# Reshaping a helical minibinder against a DUF2087 protein

The starting design is a 71-residue minibinder whose two helices, joined by a short loop, lie against a largely helical face of a DUF2087 domain-containing protein from Hyphomicrobiales. Every structure and binding outcome here is computed, and nothing has been measured.

Target: MSRKPIPLTVGDTSAFAKSLRLQLAAHEGLPSHLQFLNMMARAAGHGNFQSLRAKTGSGSEGEPPTPARVADAAIDRKHIERVQRSFDEELRLMRWPSRRMDQITALWLLWSRIPSAREMSEKEVNALLRDWHLFGDHALLRRELCELGLMSRTRDGSIYRRVERPMPIQAATILRQHSSRQAD

Starting binder: NSLLEKFLEYFEQFMEEYEALELEFEEEYEEFGGDAEIFEEYQKEMEQLFDRFMKFLEEFEPEFEKEEKNQ

In silico complex, binder last:
């Protein structure tokens, strides 16, 4: 008599669910797509919860995410160092990066300094952005923050708000490294 | 085990909804750019999905602990 395989133990499934719940509970706000994939990979690394790869829809069968692959995808030291060189010691953006991925990470760093849960006029947003960059183009930065969905505005442009989203690991790493240097 | 199967069914449904929302947002973002209303709707829908998922995870953990003891 043929039976369905039982791919996971009760303990493996419980460990996966507990790990994922704790990671989600510890995370501020909604995780990004990459952050959520990293959470799942970490949770799956504690057991034989490998069937999840078939549901992620990668189009490539047979290769589960591994901790090493997830770590490589989550942290790119060359990217971090390159973006850091566009910021000064006071975390002001000295130049607009030429690479789109660097621009996105830089915008996240600016986003981290925008007050949460605060309505702001365009003039107030411009004043904040003028303080945090050195190349005199706050309009570019404001437009890019809105286009990337990191800041919202009313249709008449009278009210701006920061959109609360989880910070990508690359930007969070830069911010943590800056904070450590400031505490010195 | 039927409890394990219930978890896997729920997780599959959650992943399908999650991926559908991600794709829908990506398509709307490419079509309309960074419109704040698109991001607000995406964020609202995704928060609701994760809230339901978190509640499921919180209920699942003790039920599996009971199942392990009954074996």
């Amino acid at each position: 008599m043929s039976r369905k395989p039982i791919p996971l133990t009760v303990g493996d499934t419980s460990a996966f669910a507990k790990s994922l719940r704790l990671q989600l509970a510890a995370h501020e706000g909604l995780p990004s797509h990459l952050q959520f994939l990293n959470m799942m990979a970490r949770a799956a690394g504690h057991g034989n919860f490998q069937s999840l790869r078939a549901k992620t829809g990668s189009g490539s069968e047979g290769e589960p995410p591994t901790p090493a692959r997830v770590a490589d995808a989550a942290i790119d030291r060359k990217h971090i160092e390159r973006v850091q060189r566009s910021f000064d010691e006071e975390l002001r953006l000295m130049r607009w990066p030429s690479r789109r991925m660097d621009q996105i990470t830089a915008l996240w760093l600016l986003w981290s300094r925008i007050p949460s849960a605060r309505e702001m006029s365009e003039k107030e947003v411009n004043a904040l952005l003028r303080d945090w960059h050195l190349f005199g183009d706050h309009a570019l930065l404001r437009r890019e923050l809105c286009e990337l969905g990191l800041m919202s505005r009313t249709r008449d442009g009278s009210i701006y708000r920061r959109v609360e989203r989880p910070m990508p690991i690359q930007a969070a790493t830069i911010l943590r490294q800056h904070s450590s240097r400031q505490a010195d | 085990n039927s409890l394990l199967e219930k978890f896997l069914e729920y997780f599959e449904q959650f992943m399908e909804e999650y991926e559908a929302l991600e794709l829908e947002f990506e398509e709307e973002y490419e079509e309309f750019g960074g419109d704040a209303e698109i991001f607000e709707e995406y964020q609202k829908e995704m928060e609701q999905l994760f809230d339901r998922f978190m509640k499921f995870l919180e209920e699942f953990e003790p039920e599996f602990e009971k199942e392990e003891k009954n074996q």

On helix 1, binder F7, F11, F14 and M15 cover target F16, F36 and M40, while binder Y18 hydrogen-bonds to target H33. On helix 2, binder F50, F53 and M54 gather around target L24, and binder E61 forms salt bridges with target K18 and R21. Each round edits the incumbent, the best design so far.

## Round 1: L4D, D35T, F64Y

With L4D, D35T and F64Y, computed binding goes up. Binder L4 rests against target L8 and T13, whereas D4 keeps only T13 and hydrogen-bonds to it, a natural pairing of carboxylate and threonine. In the binder's loop, T35 newly grazes target M167. Binder Y64 retains target S14 but gives up V10 and T13. The pose also shifts, and no single swap can be credited. All three carry forward.

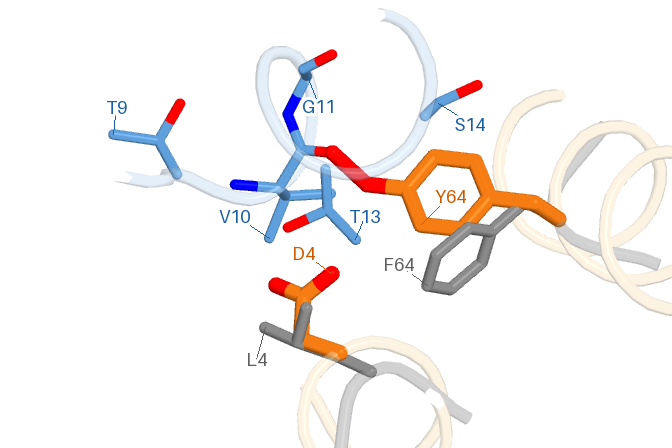
F64Y and L4D beside target V10, T13 and S14, with old side chains gray, new ones orange and target residues blue. These views use one predicted model apiece and draw its polar contacts as dashes; a bond that most other predictions lack is treated as absent in the text.

## Round 2: E58M

E58M leaves predicted binding essentially unchanged. On helix 2, methionine settles against target R21, which the glutamate only brushes, but binder Y29 loses target I169. The gain and loss may cancel, and the incumbent stays.

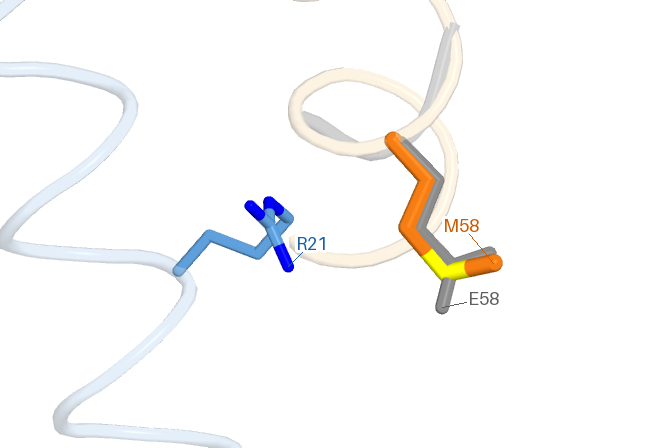
E58M next to target R21.

## Round 3: F14Q, M15W, F50W, Y64V

Together, F14Q, M15W, F50W and Y64V underperform badly in silico. No reliable pose emerges, so only the old contacts offer clues. Binder F14 and M15 cover target F36 and M40, binder F50 nestles among target L24, L30, P31 and F36, and binder Y64 meets target S14. A polar glutamine and two bulky tryptophans plausibly disrupt the hydrophobic fit. The swaps are dropped.

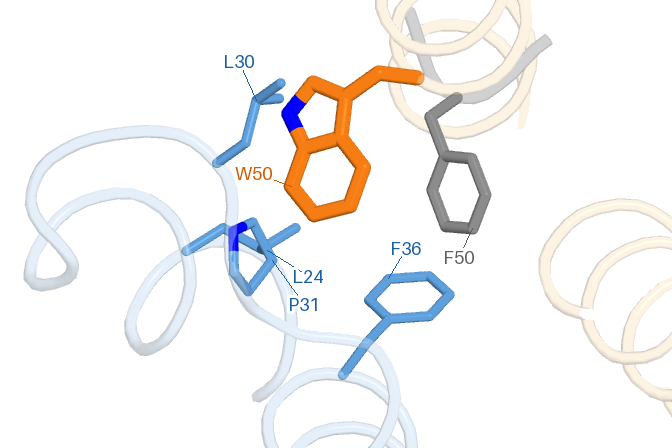
F50W among target L24, L30, P31 and F36.

## Round 4: E47Y

E47Y is predicted to bind about as well as the incumbent. On helix 2, tyrosine keeps the glutamate's contact with target L30, reaches target G29 and hydrogen-bonds to the L30 backbone. These additions on the target's loop bring no evident benefit, and the swap is not kept.

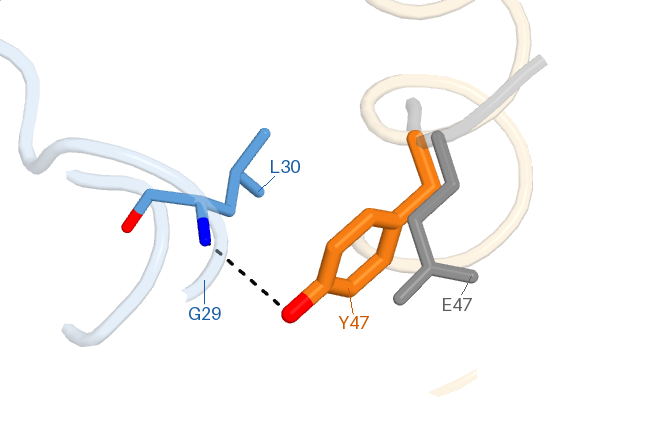
E47Y alongside target G29 and L30.

## Round 5: L8K, E58S, F60Y

Computed binding holds roughly level with L8K, E58S and F60Y. Binder K8 skims target T13 where leucine has no steady partner, and binder S58 is as marginal against target R21 as the glutamate. Binder Y60 keeps target A17 and adds a hydrogen bond to target T13, perhaps offset by binder Y29 leaving target I169. The incumbent stands.

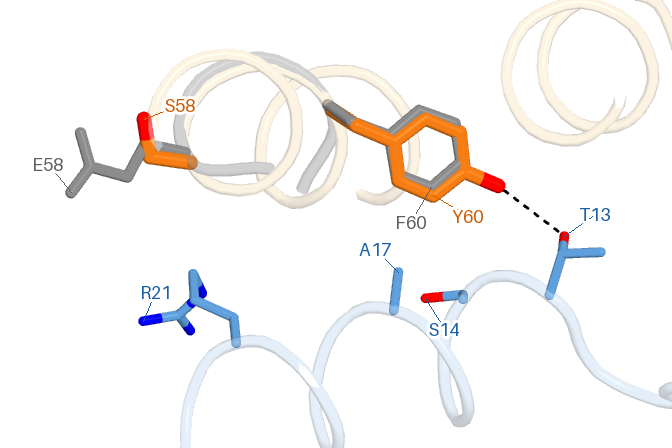
F60Y and E58S near target T13, A17 and R21.

## Round 6: E22S, E26L, E28D, E30K

The helix 1 swaps E22S, E26L, E28D and E30K improve predicted binding. Binder E22 and E26 each touch only target P67. In the shifted pose, S22 adds target A68, and L26 adds target V70 and A71. Binder Y18 and L23 also reach target A68 and P67 respectively, and binder E19 hydrogen-bonds to the A68 backbone.

This nonpolar stretch probably accepts a small residue and a leucine more readily than two carboxylates. Binder positions 28 and 30 have no steady contact before or after, though an indirect contribution is possible. All four swaps enter the incumbent.

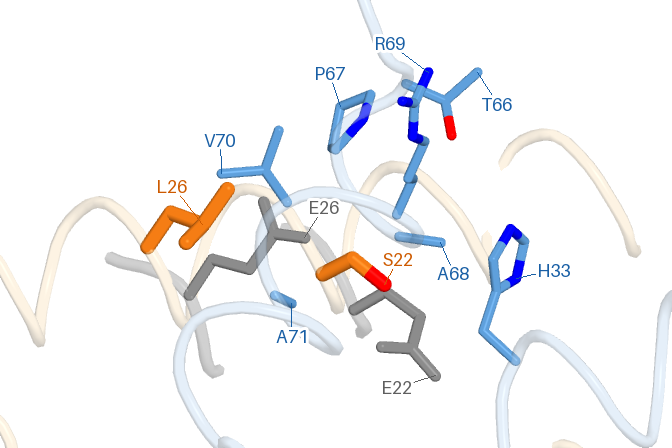
E26L and E22S with target P67, A68, V70 and A71.

## Round 7: F7R, F11M, E40S

F7R, F11M and E40S send computed binding sharply down. The variant cannot be placed with confidence. In the incumbent, binder F7 lies over target T13, F16 and A17, binder F11 meets target F16 and M40, and binder E40 just reaches target R176. Losing both rings around target F16 while introducing a charge is a likely cause. None is retained.

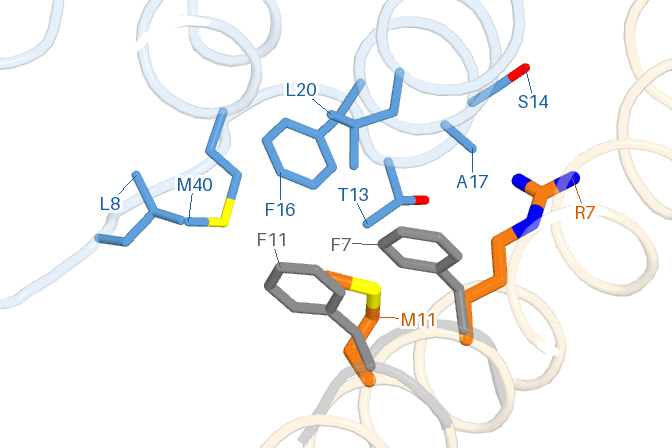
F11M and F7R laid onto the earlier pose, near target T13, F16, A17 and M40.

## Round 8: L26I

L26I is predicted to bind worse. Isoleucine keeps target P67 and V70 but misses A71, and binder Y29 loses target A74. Since the two side chains are equal in size and similarly hydrophobic, shape is the likely difference: isoleucine branches closer to the backbone and may spread less well over this patch. Leucine stays.

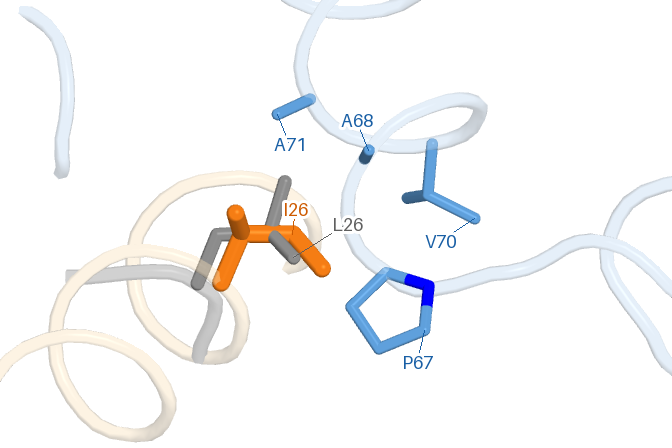
L26I beside target P67, A68, V70 and A71.

## Round 9: L26M, L57V, E58P, F60N

Predicted binding is greatly reduced by L26M, L57V, E58P and F60N. There is no trustworthy pose to inspect. Beforehand, binder L26 covers target P67, V70 and A71, while binder L57, E58 and F60 line the target helix bearing A17, L20 and R21. Proline may distort helix 2, and valine and asparagine offer less nonpolar surface, but these effects cannot be separated. The set is discarded.

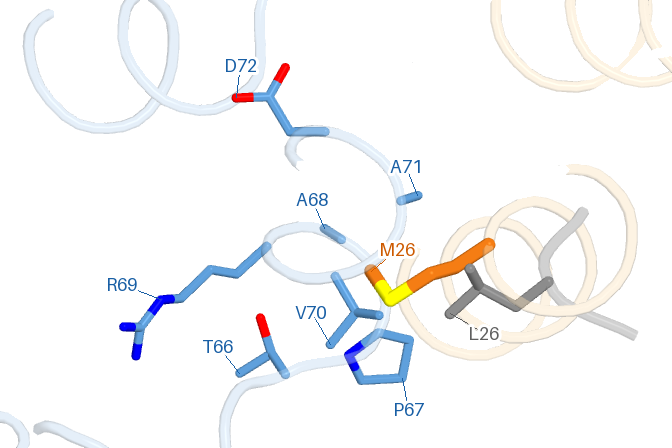
L26M laid onto the earlier pose, near target P67, V70 and A71.

## Round 10: Y18E, E19Y, L23F, E61L

The variant with Y18E, E19Y, L23F and E61L is predicted to bind far worse. Binder E18 still hydrogen-bonds to target H33 but lacks the ring's packing against target H33, F36 and A68. Binder Y19 loses the bond to the target A68 backbone and only brushes P64 and P65, while binder F23 leaves target P67. Binder L61 lies along target A17, K18 and R21 but cannot form the salt bridge. New contacts elsewhere, including binder F11 with target L20, apparently do not compensate. The incumbent remains.

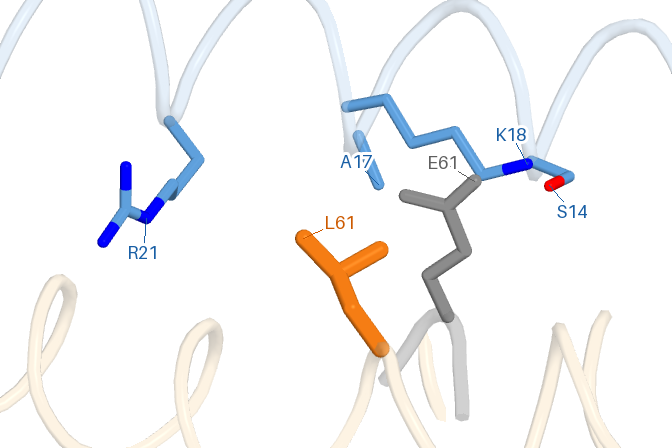
E61L with target S14, A17, K18 and R21.

## Round 11: G34M, T35A, F50Y, L57F

G34M, T35A, F50Y and L57F underperform in silico by a wide margin, and the variant's placement is uncertain. In the incumbent's loop, G34 makes a backbone hydrogen bond with target I169, and T35 touches target P166. Replacing glycine may strain that turn. Binder Y50 could also bury a hydroxyl near target L24 and F36, and binder F57 adds bulk where leucine meets target A17, L20 and R21. Nothing carries forward.

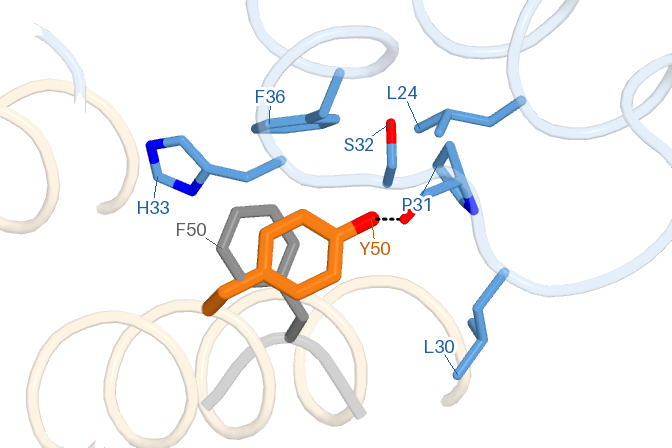
F50Y among target L24, L30, P31 and F36.

## Round 12: D4N, S22A, F39V, M54K

With D4N, S22A, F39V and M54K, predicted binding is about the same. Binder N4 preserves the hydrogen bond to target T13, and binder A22 still fits target P67 and A68, suggesting that serine's hydroxyl is dispensable. Binder V39 loses target I75 and I169, and binder K54 keeps target L24 but not R21 or A25. Other contacts with target I169 disappear, while binder Y42 gains target A71 and I75, possibly compensating. The incumbent is kept.

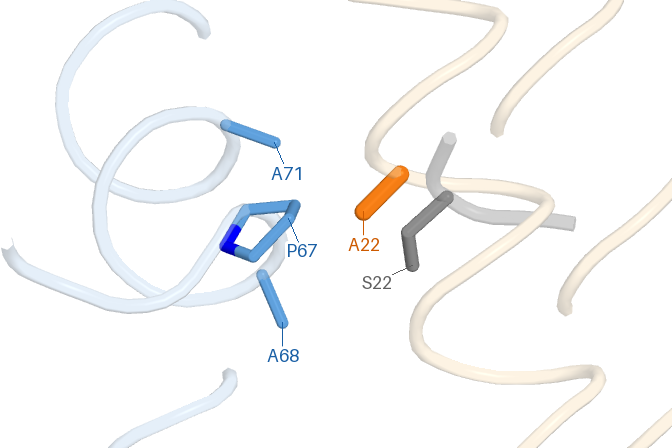
S22A next to target P67, A68 and A71.

## Round 13: E47K

E47K outperforms the incumbent in silico. Both glutamate and lysine make only glancing contact with target L30, so the contacts do not explain the gain. Reversing a charge on this very acidic binder might help through longer-range electrostatics. K47 is carried forward.

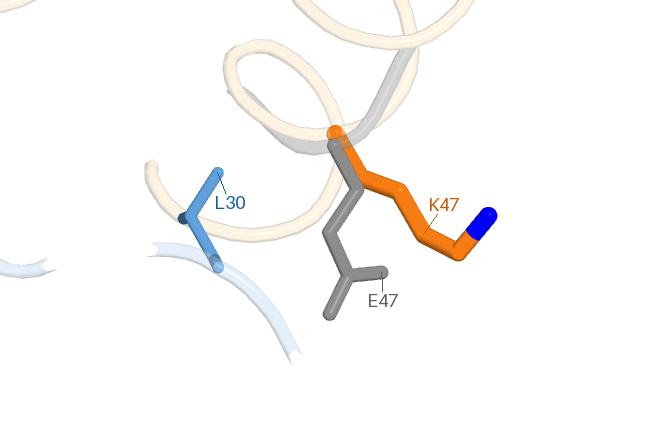
E47K near target L30.

## Round 14: D4N, E19F, E61G

Computed binding falls steeply with D4N, E19F and E61G. Binder N4 keeps its bond to target T13, making the other swaps likelier causes. Binder F19 trades the hydrogen bond to the target A68 backbone for contact with target I6 and H33. Binder G61 forfeits the salt bridges to target K18 and R21. The pose moves, and binder Y18, S22 and L23 lose contacts at target P67 and A68. The swaps are set aside.

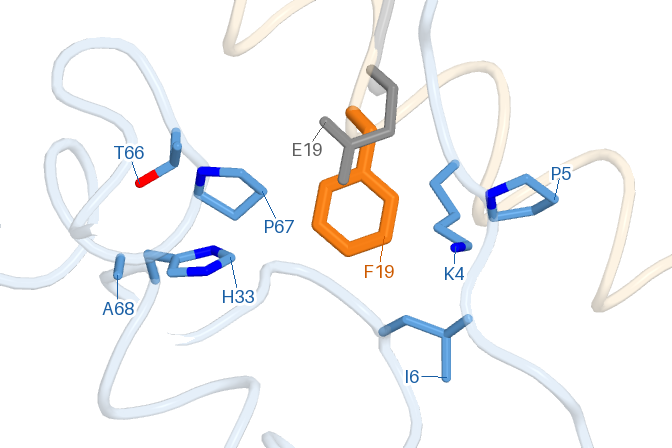
E19F with target I6, H33, P67 and A68.

## Round 15: Y18W, L26Y, F39I, L57F

Y18W, L26Y, F39I and L57F strongly reduce predicted binding. In a shifted pose, binder W18 meets target H33, F36 and L37 but loses A68 and the H33 hydrogen bond. Binder Y26 leaves the leucine's patch and merely skims target P64 and P65, and binder I39 loses target I75 and I169. Binder F57 keeps the leucine's partners. The larger rings on helix 1 may be too bulky for the earlier fit. The incumbent holds.

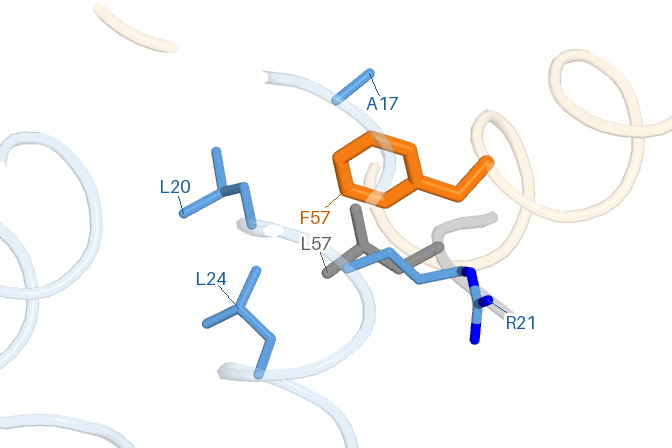
L57F beside target A17, L20, R21 and L24.

## Round 16: D4S, Y18Q, E58G

The combination of D4S, Y18Q and E58G is predicted to bind much worse. Binder S4 retains only the hydrogen bond to target T13. Binder Q18 loses its bond to target H33 and scarcely reaches H33 or F36, while binder G58 nearly loses target R21. The pose changes, separating binder F25 and Y29 from target I169. The missing ring and a helix-loosening glycine are both plausible causes. These swaps are not adopted.

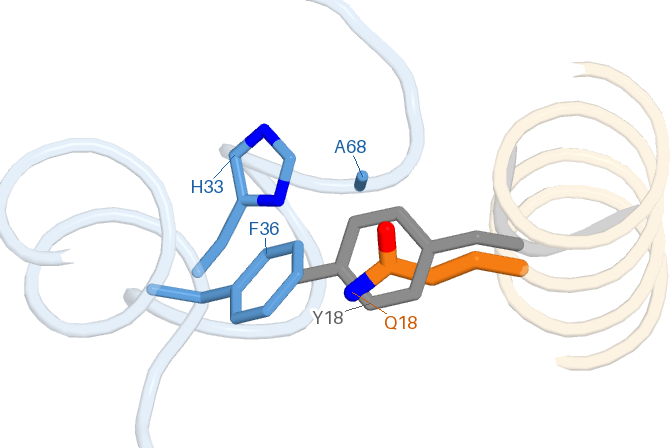
Y18Q near target H33, F36 and A68.

## The resulting design and what the target favors

The best design is the round 13 incumbent, carrying L4D, E22S, E26L, E28D, E30K, D35T, E47K and F64Y. It is predicted to bind far better than the start, and its interface is modelled with confidence.

Final binder: NSLDEKFLEYFEQFMEEYEALSLEFLEDYKEFGGTAEIFEEYQKEMKQLFDRFMKFLEEFEPEYEKEEKNQ

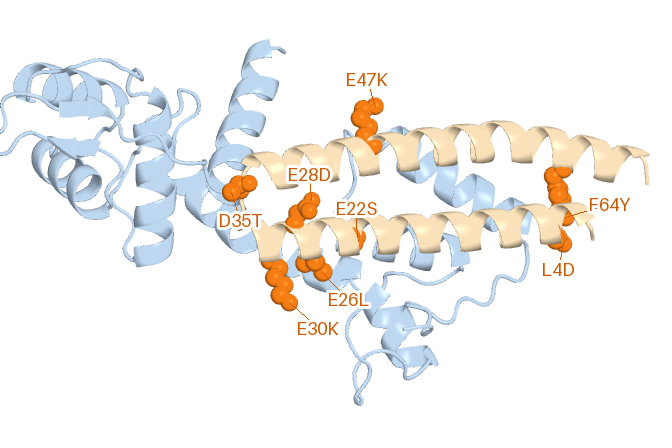
The final complex, with the target pale blue, the binder pale orange and side chains that differ from the start as orange spheres.

The predictions favor a hydrophobic center, with binder F7, F11, F14, M15, F50 and L57 covering target F16, L20, L24, F36 and M40. Around it, they favor tyrosine at binder position 18 for both packing and hydrogen bonding to target H33, and glutamates at 19 and 61 for the target A68 backbone and the K18 and R21 charges. These preferences are inferred from grouped swaps.

Facing target P67 to A71, the favored binder has a small residue at 22 and leucine at 26, where even isoleucine lowers computed binding. Aspartate or asparagine suits binder position 4, and lysine is preferred at 47 for reasons that remain unclear. The binder's loop and its neighbors reach target M167, I169 and R176, though the I169 contacts appear replaceable.

The predictions argue against charge or extra bulk in the hydrophobic center, aromatics at binder positions 19 and 26, and proline or glycine within helix 2. An added contact or hydrogen bond alone does not ensure better predicted binding.